Editing a minibinder against the enamine deaminase RidA

The target was RidA from Pseudomonadota, an enzyme that clears reactive enamine and imine intermediates of amino acid metabolism. The site was a helical stretch of its surface, together with the neighbouring loops.

Target sequence: MSDIHYQAVLPEGWQRPRGFSHGVVAQGSKLLRIAGQIGSKPDAHGVEAGLDFGQQWERALGNVVAVVRAAGGSASHLVALRVYVTRMDDFREHGAAIGAAWSTHLGKHFPAMTLVQVAGLLDAHATVEIEAEAVLA

Starting minibinder, 66 residues: DDDDPKYLVIAIVIKNGKKTVYRYLVWEEPDPEFSVPLEEWKRLGDGVYVKETKNIKTYLYIIPLN

All structures and binding effects described here were computed, and none were measured.

In the starting model, binder Tyr22 and Tyr24, on the second strand, lay across small residues of a target helix, from Ala96 to Ser103. Around them, binder Asp3, Lys15 and Glu28 formed salt bridges with target Lys108, Asp52 and Arg16, respectively. Each candidate was made from, and compared with, the best design so far, called the parent sequence.

For the Y24S, W27H candidate, predicted binding was far worse. Binder Tyr24 had covered target Gly99, Ala100 and Ser103, while Trp27, in the following loop, had rested on target Gly107 and Lys108. The candidate could not be placed reliably. Glycine leaves backbone exposed for a broad ring to cover, so shrinking both aromatics probably gave up useful packing.

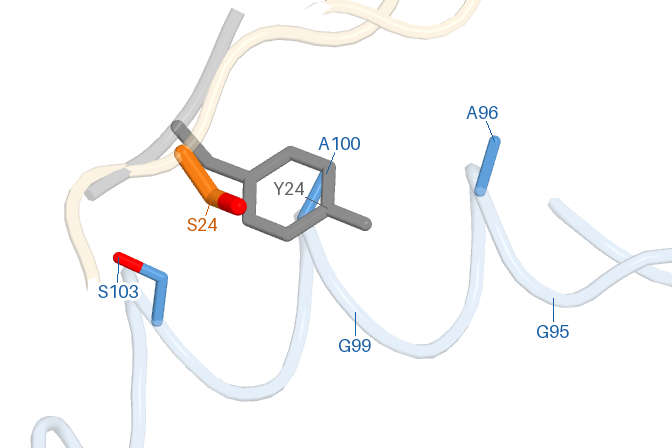
Y24S overlaid on the parent pose near target Gly99, Ala100 and Ser103, with the old side chain gray, the new one orange and target residues blue. Throughout, dashed lines are the polar contacts of just the one model drawn; the text goes by what most predictions agree on, which may be fewer bonds.

With D3Y, K15R and W27M, modelled recognition was far poorer than in the parent sequence. No dependable pose emerged. The binder lost the charge that paired Asp3 with target Lys108 and the ring that lay against that same lysine. Arginine kept the charge of binder Lys15, though in a different shape.

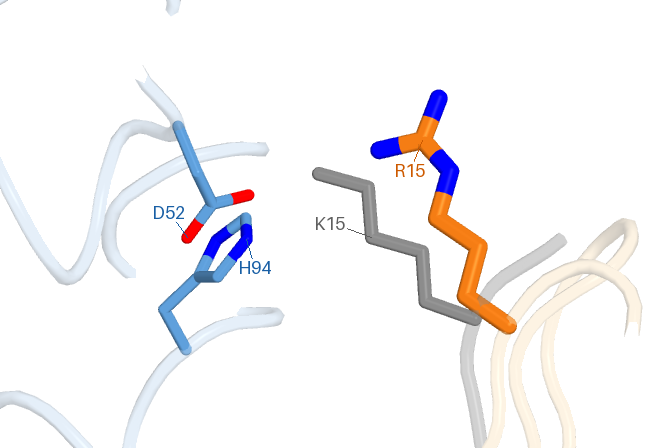
K15R overlaid on the parent pose beside target Asp52 and His94.

Predicted affinity after Y24M, S35W, E39L and T53K stood below that of the parent sequence. A flexible chain replaced the binder's Tyr24 ring, and a bulky indole replaced its Ser35 against target Phe91. The other two positions had made little contact. Poorer shape matching was plausible, but the new arrangement was uncertain.

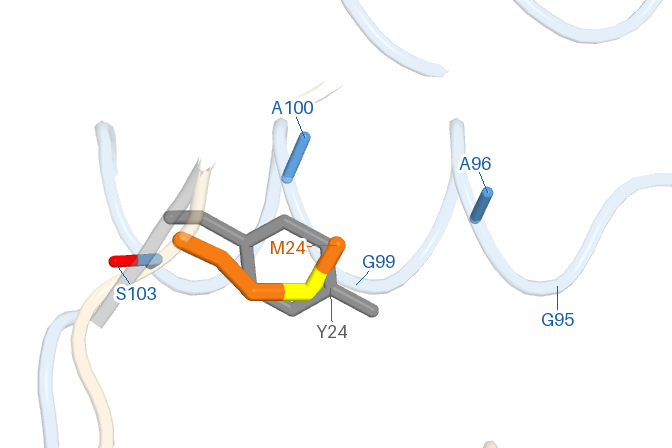
Y24M with target Gly99, Ala100 and Ser103.

On Y22E with E28D, computed binding went down sharply. Binder Tyr22 had covered target Ala96, Ala97 and Ala100, a nonpolar patch that offers a carboxylate nothing in return for lost water. The second edit shortened the acid facing target Arg16. Without a trustworthy pose, the lost ring was only the likelier cause.

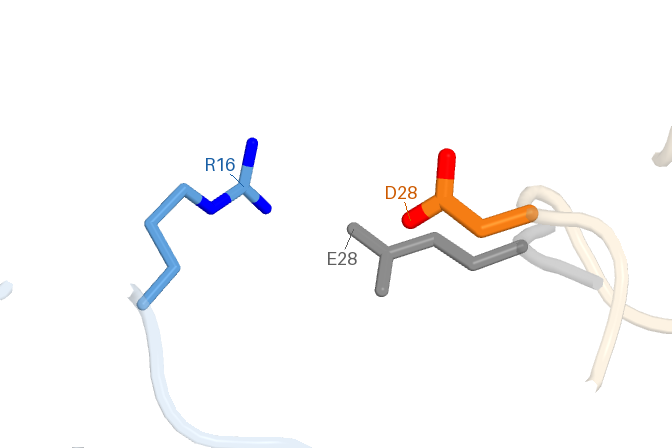
E28D overlaid on the parent pose beside target Arg16.

For K51W with T53S, the interface was predicted to bind better. Binder Lys51, on the fourth strand, had hydrogen bonded to the backbone of target Arg92; tryptophan instead lay against target Glu93. Binder position 53 only grazed that glutamate before and after, suggesting that the broad ring supplied the gain. Both edits were carried forward.

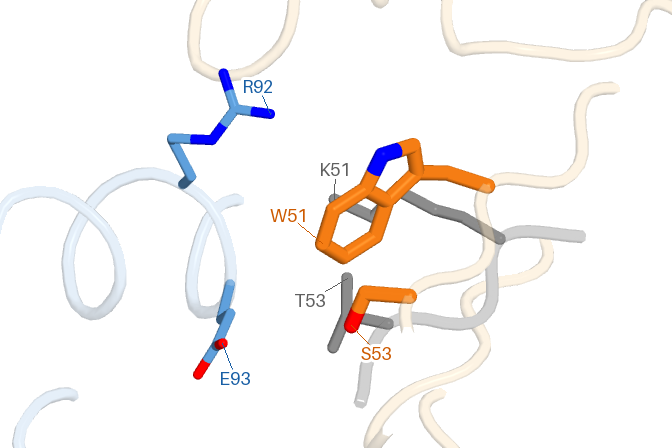
K51W and T53S with target Arg92 and Glu93.

In the Y24V, E29Y candidate, predicted recognition was much poorer. Valine still touched target Gly99 and Ala100 but no longer reached Ser103, which also lost its hydrogen bond to the backbone of binder Leu25. Binder position 29 lost a backbone hydrogen bond to target Arg18. A new bond from binder Ser35 to the backbone of target Phe91 apparently did not compensate.

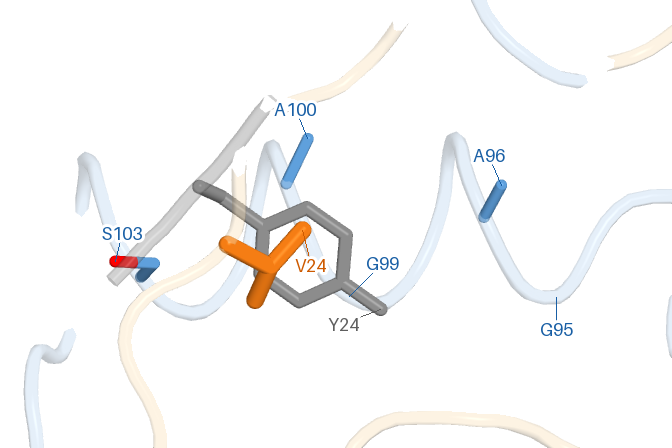
Y24V with target Gly99, Ala100 and Ser103.

Computed affinity after F34N and I56N stood far below the parent's. Binder Phe34 had reached from its loop to target Gly19, Phe91 and Ile98, and binder Ile56 had leaned on target Glu93. Two small amides presumably replaced this nonpolar packing poorly, although no reliable complex was available to show it.

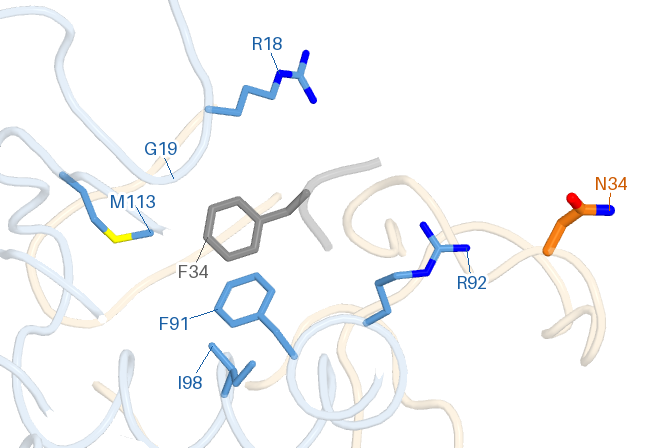
F34N overlaid on the parent pose among target Gly19, Phe91 and Ile98.

With Y24T, E28S, D31N and E40N, expected binding dropped steeply, and the binder found no convincing placement. The edits removed its Tyr24 ring and three acids: Glu28 and Glu40 had paired with target Arg16 and Arg92, and Asp31 had touched target Arg18. Both packing and charge matching may have suffered.

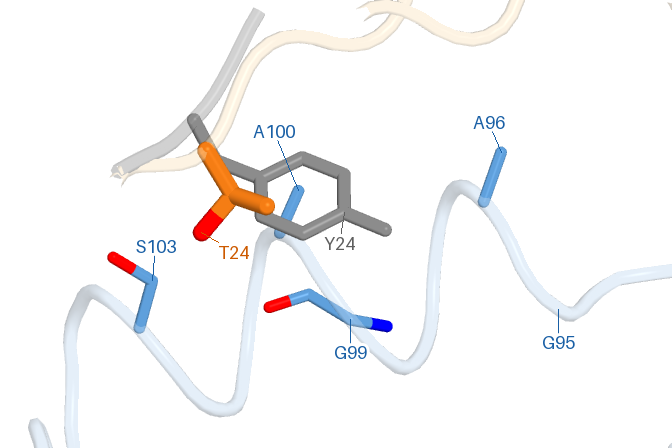
Y24T overlaid on the parent pose near target Gly99, Ala100 and Ser103.

The D2E, D3F, A11L, K15A candidate was predicted to bind far worse. Binder Asp2 and Asp3 had both engaged target Lys108, and phenylalanine could not keep the salt bridge. Binder Ala11, on the first strand, had sat against target Ala96, where leucine may have been too large. Binder Lys15 had only brushed target His94 in this parent. The new contacts were unresolved.

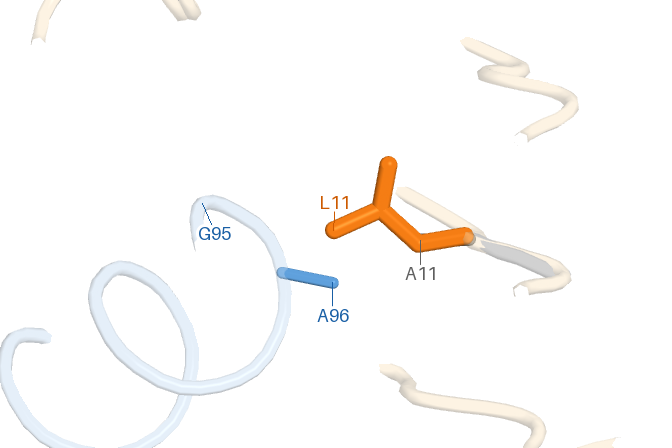
A11L overlaid on the parent pose beside target Gly95 and Ala96.

With E28D, E40D, W41F and T58I, modelled recognition was far poorer, with no secure pose. The acids facing target Arg16 and Arg92 kept their charge but lost reach. Binder Trp41 and Thr58 had made no lasting target contact, though they might have supported the fold. Even fairly conservative edits could be costly together.

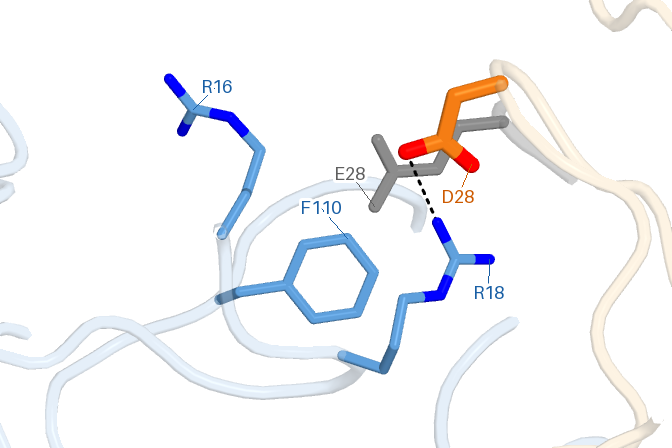
E28D with target Arg16, Arg18 and Phe110.

Predicted affinity after L25P, E28D, E33N and S35A stood above that of the parent sequence. Binder Asn33 touched target Phe91 and hydrogen bonded to its backbone, something an amide can do where a carboxylate has no hydrogen to offer. Binder Pro25 kept the backbone bond to target Ser103, and Ala35 stayed against target Phe91. Binder Asp28 still paired with target Arg16, so that shortening alone was unlikely to explain the earlier losses.

Elsewhere, binder Ser53 gained a hydrogen bond to target Glu93 and Ile56 reached target His94, while binder Trp51 left that glutamate and Glu29 lost its bond to target Arg18. No single edit could be credited, and all four were carried forward.

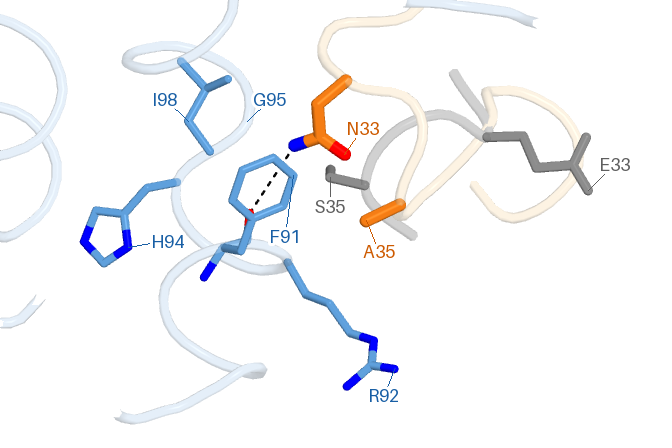
S35A and E33N with target Phe91, Arg92 and Gly95.

On K15T, N33W and F34D, computed binding fell heavily. Binder Lys15 had bonded to target Asp52 and His94, Asn33 to target Phe91, and Phe34 had nestled against target Phe91, Met113 and Leu115. The candidate had no settled pose. A charge in that hydrophobic patch was probably costly, as was giving up both polar partners.

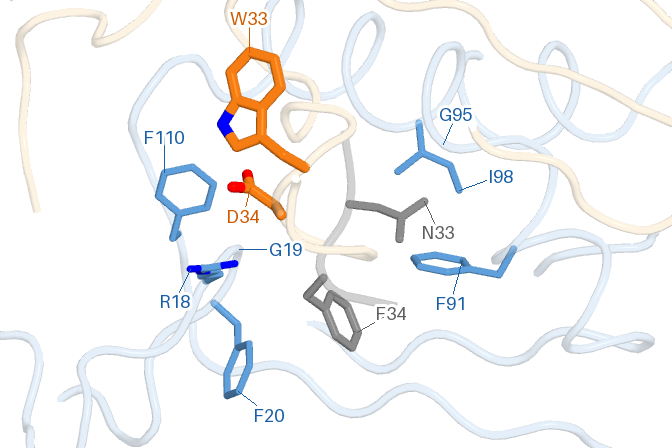
F34D and N33W overlaid on the parent pose near target Phe91, Gly95 and Ile98.

For Y22I with P25L, the interface was predicted to bind worse. Isoleucine kept target Ala96 and Ala97 but missed Ala100, while the restored leucine retained the backbone bond to target Ser103. Nearby gains, including binder Tyr24 on target Ala96, were not enough. Either the ring's reach or the proline's rigidity may have mattered.

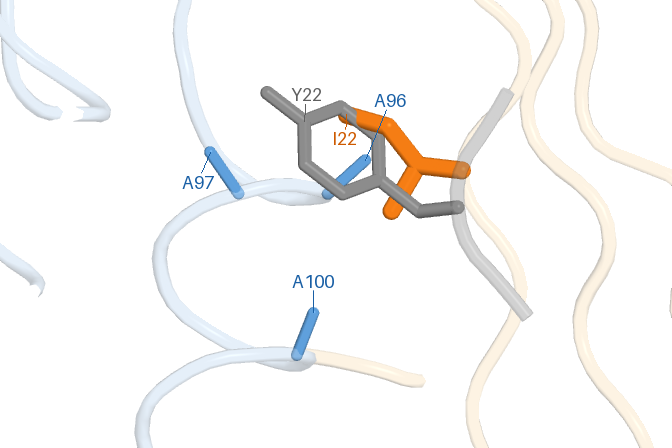
Y22I with target Ala96, Ala97 and Ala100.

In the Y24E, N33H candidate, computed recognition was far poorer, and the complex was ill defined. Glutamate put a charge where the binder's ring had covered target Gly99 and Ala100, neither of which could balance it. Histidine may also have failed to reproduce the asparagine's bond to target Phe91.

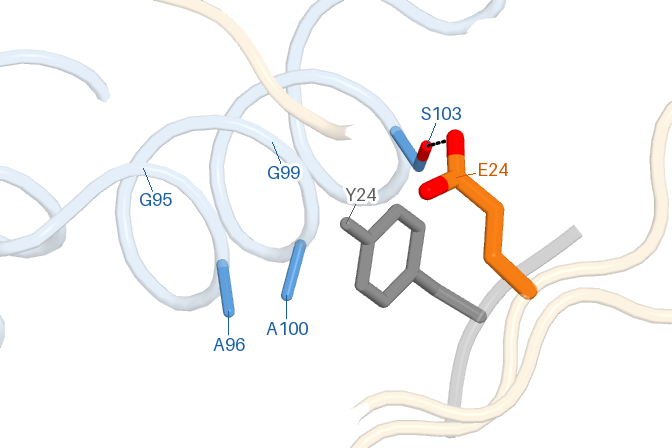
Y24E with target Gly99, Ala100 and Ser103.

Modelled affinity after Y24F, N33H and I56K stood below the parent's. Phenylalanine kept the tyrosine's packing partners, suggesting that the ring supplied that fit. Binder His33, however, lost target Phe91 and only skimmed Gly95. Binder Lys56 bonded to the backbone of target Glu93 but left His94. Binder Lys15 also lost its polar contacts, and Val36 its packing on target Arg92, so the decline could not be pinned on the missing hydroxyl.

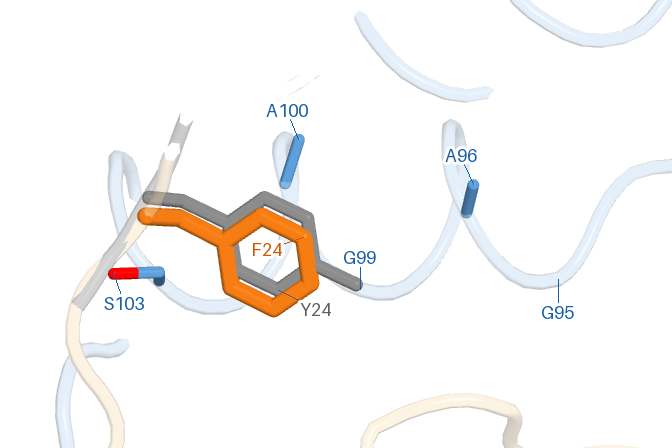
Y24F with target Gly99, Ala100 and Ser103.

With Y24L, D28E, N33E and V36E, predicted binding went far down, leaving no credible pose. Two edits restored starting residues, one at the cost of the amide that bonded to target Phe91. The others removed the flat ring over the target helix and put a charge where valine had rested on target Arg92. Several losses probably added up.

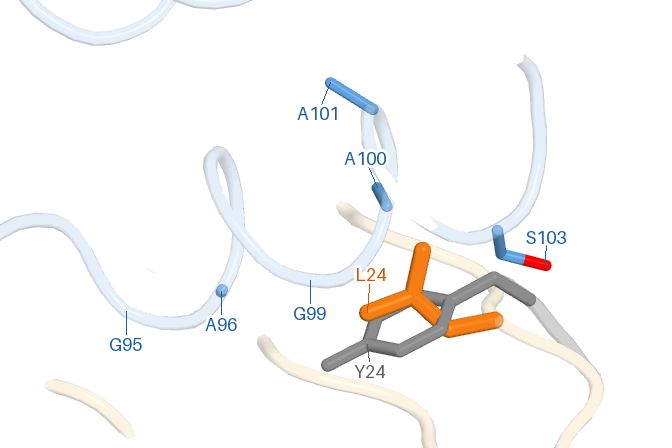
Y24L overlaid on the parent pose near target Gly99, Ala100 and Ser103.

For D2E, P30E and I56V, the interface was predicted to bind better. Binder Pro30 had made no stable contact, whereas glutamate lay along target Arg18 and formed a salt bridge, a plausible source of the gain. Binder Glu2 kept its backbone bond to target Lys108, and Val56 kept target Glu93 but left His94. Binder Asp31 gained target Phe110 and Phe34 gained target Arg18 and Gly19, although Lys15 lost its salt bridge. All three edits entered the parent sequence.

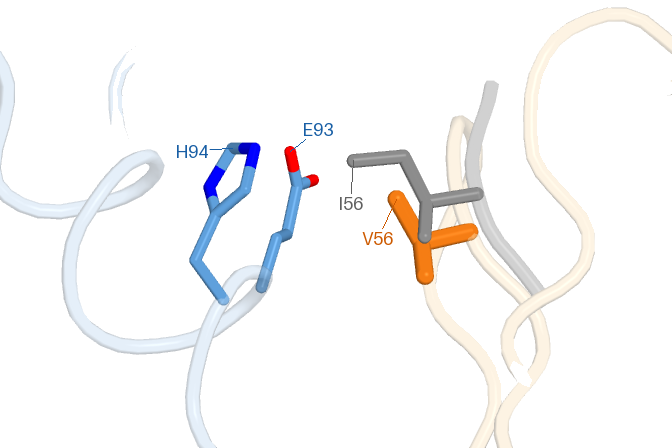
I56V with target Glu93 and His94.

In the P32A, F34P candidate, modelled recognition was improved. Binder Phe34 had touched target Arg18, Gly19, Ile98 and Trp102; proline made a smaller contact with target Ile98 and Gly99. Binder position 32 lost a marginal contact, and Ala35 gained target Arg92. The contacts alone did not explain the result. Unlike the asparagine and aspartate tried at position 34, proline stayed nonpolar, and it may have set the loop in a favorable shape. Both edits were kept.

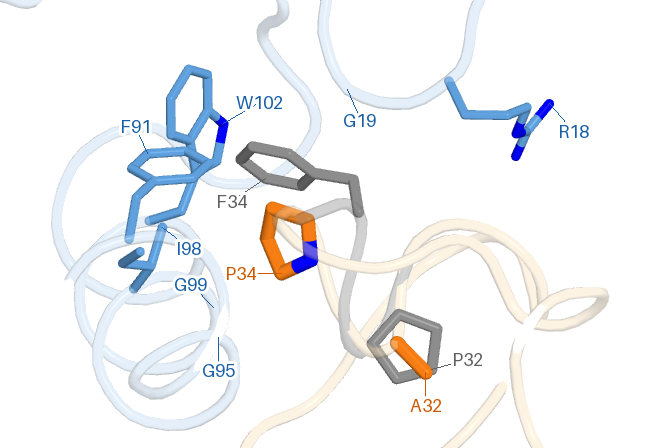
F34P and P32A with target Arg18, Gly19, Ile98, Gly99 and Trp102.

Expected affinity after P25T, D31K, E40Y and V56K stood far below that of the parent sequence. Binder Tyr40 lost the salt bridge to target Arg92. Binder Lys31 still touched target Phe110 but brought positive charge near target Arg18, and Lys56 traded packing on target Glu93 for a bond to its backbone. Binder Thr25 kept its bond to target Ser103, yet binder Tyr24, Trp51 and Ser53 lost interactions with target Ser103, Arg92 and Glu93, respectively. The shift toward positive charge probably suited this site poorly.

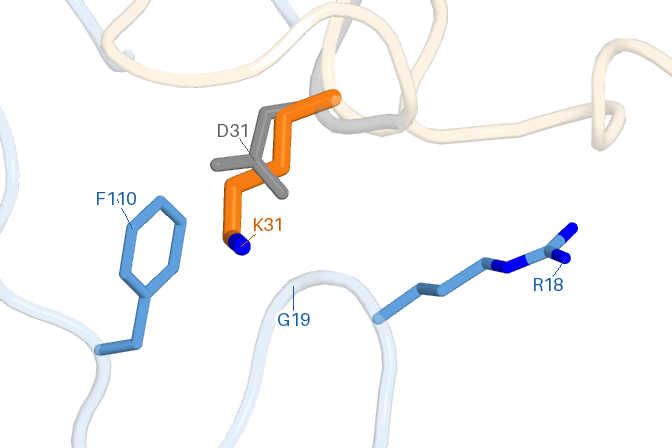
D31K with target Arg18, Gly19 and Phe110.

The best design was therefore the P32A, F34P candidate, which also carried D2E, L25P, E28D, P30E, E33N, S35A, K51W, T53S and I56V. It was predicted to bind far better than the start, with a confidently modelled interface.

Final sequence: DEDDPKYLVIAIVIKNGKKTVYRYPVWDEEDANPAVPLEEWKRLGDGVYVWESKNVKTYLYIIPLN

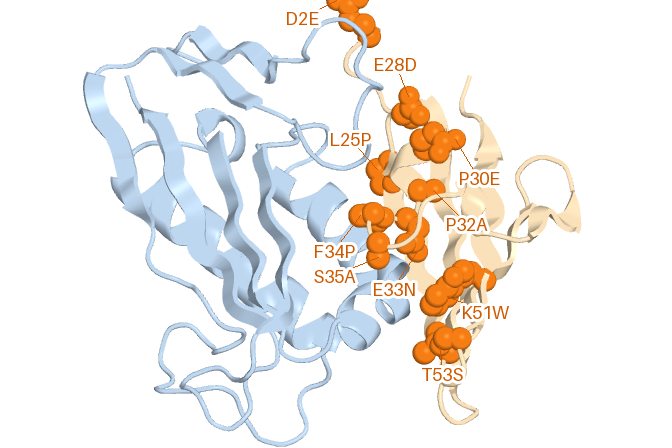
The final complex, with the target pale blue, the binder pale orange and side chains that differ from the start as orange spheres.

The predictions favored aromatic rings at binder positions 22 and 24, over the target's alanine- and glycine-rich helix, and tryptophan at 27, against target Gly107 and Lys108. Between them, binder position 25 bonded to target Ser103 through its backbone. In the binder's loop they favored compact residues, Asn33, Pro34, Ala35 and Val36, along target Phe91 to Gly99, while binder Trp51, Ser53, Asn55 and Val56 surrounded target Glu93. At the rim they favored binder acids at 3, 28, 30 and 40, facing target Lys108, Arg16, Arg18 and Arg92, with binder Lys15 bonding to target His94.

Because edits always came in groups, each preference remained an inference. The predictions argued against replacing the central rings with small, aliphatic or charged side chains, putting a polar residue at binder position 34, and removing or reversing the acids near the target's basic residues.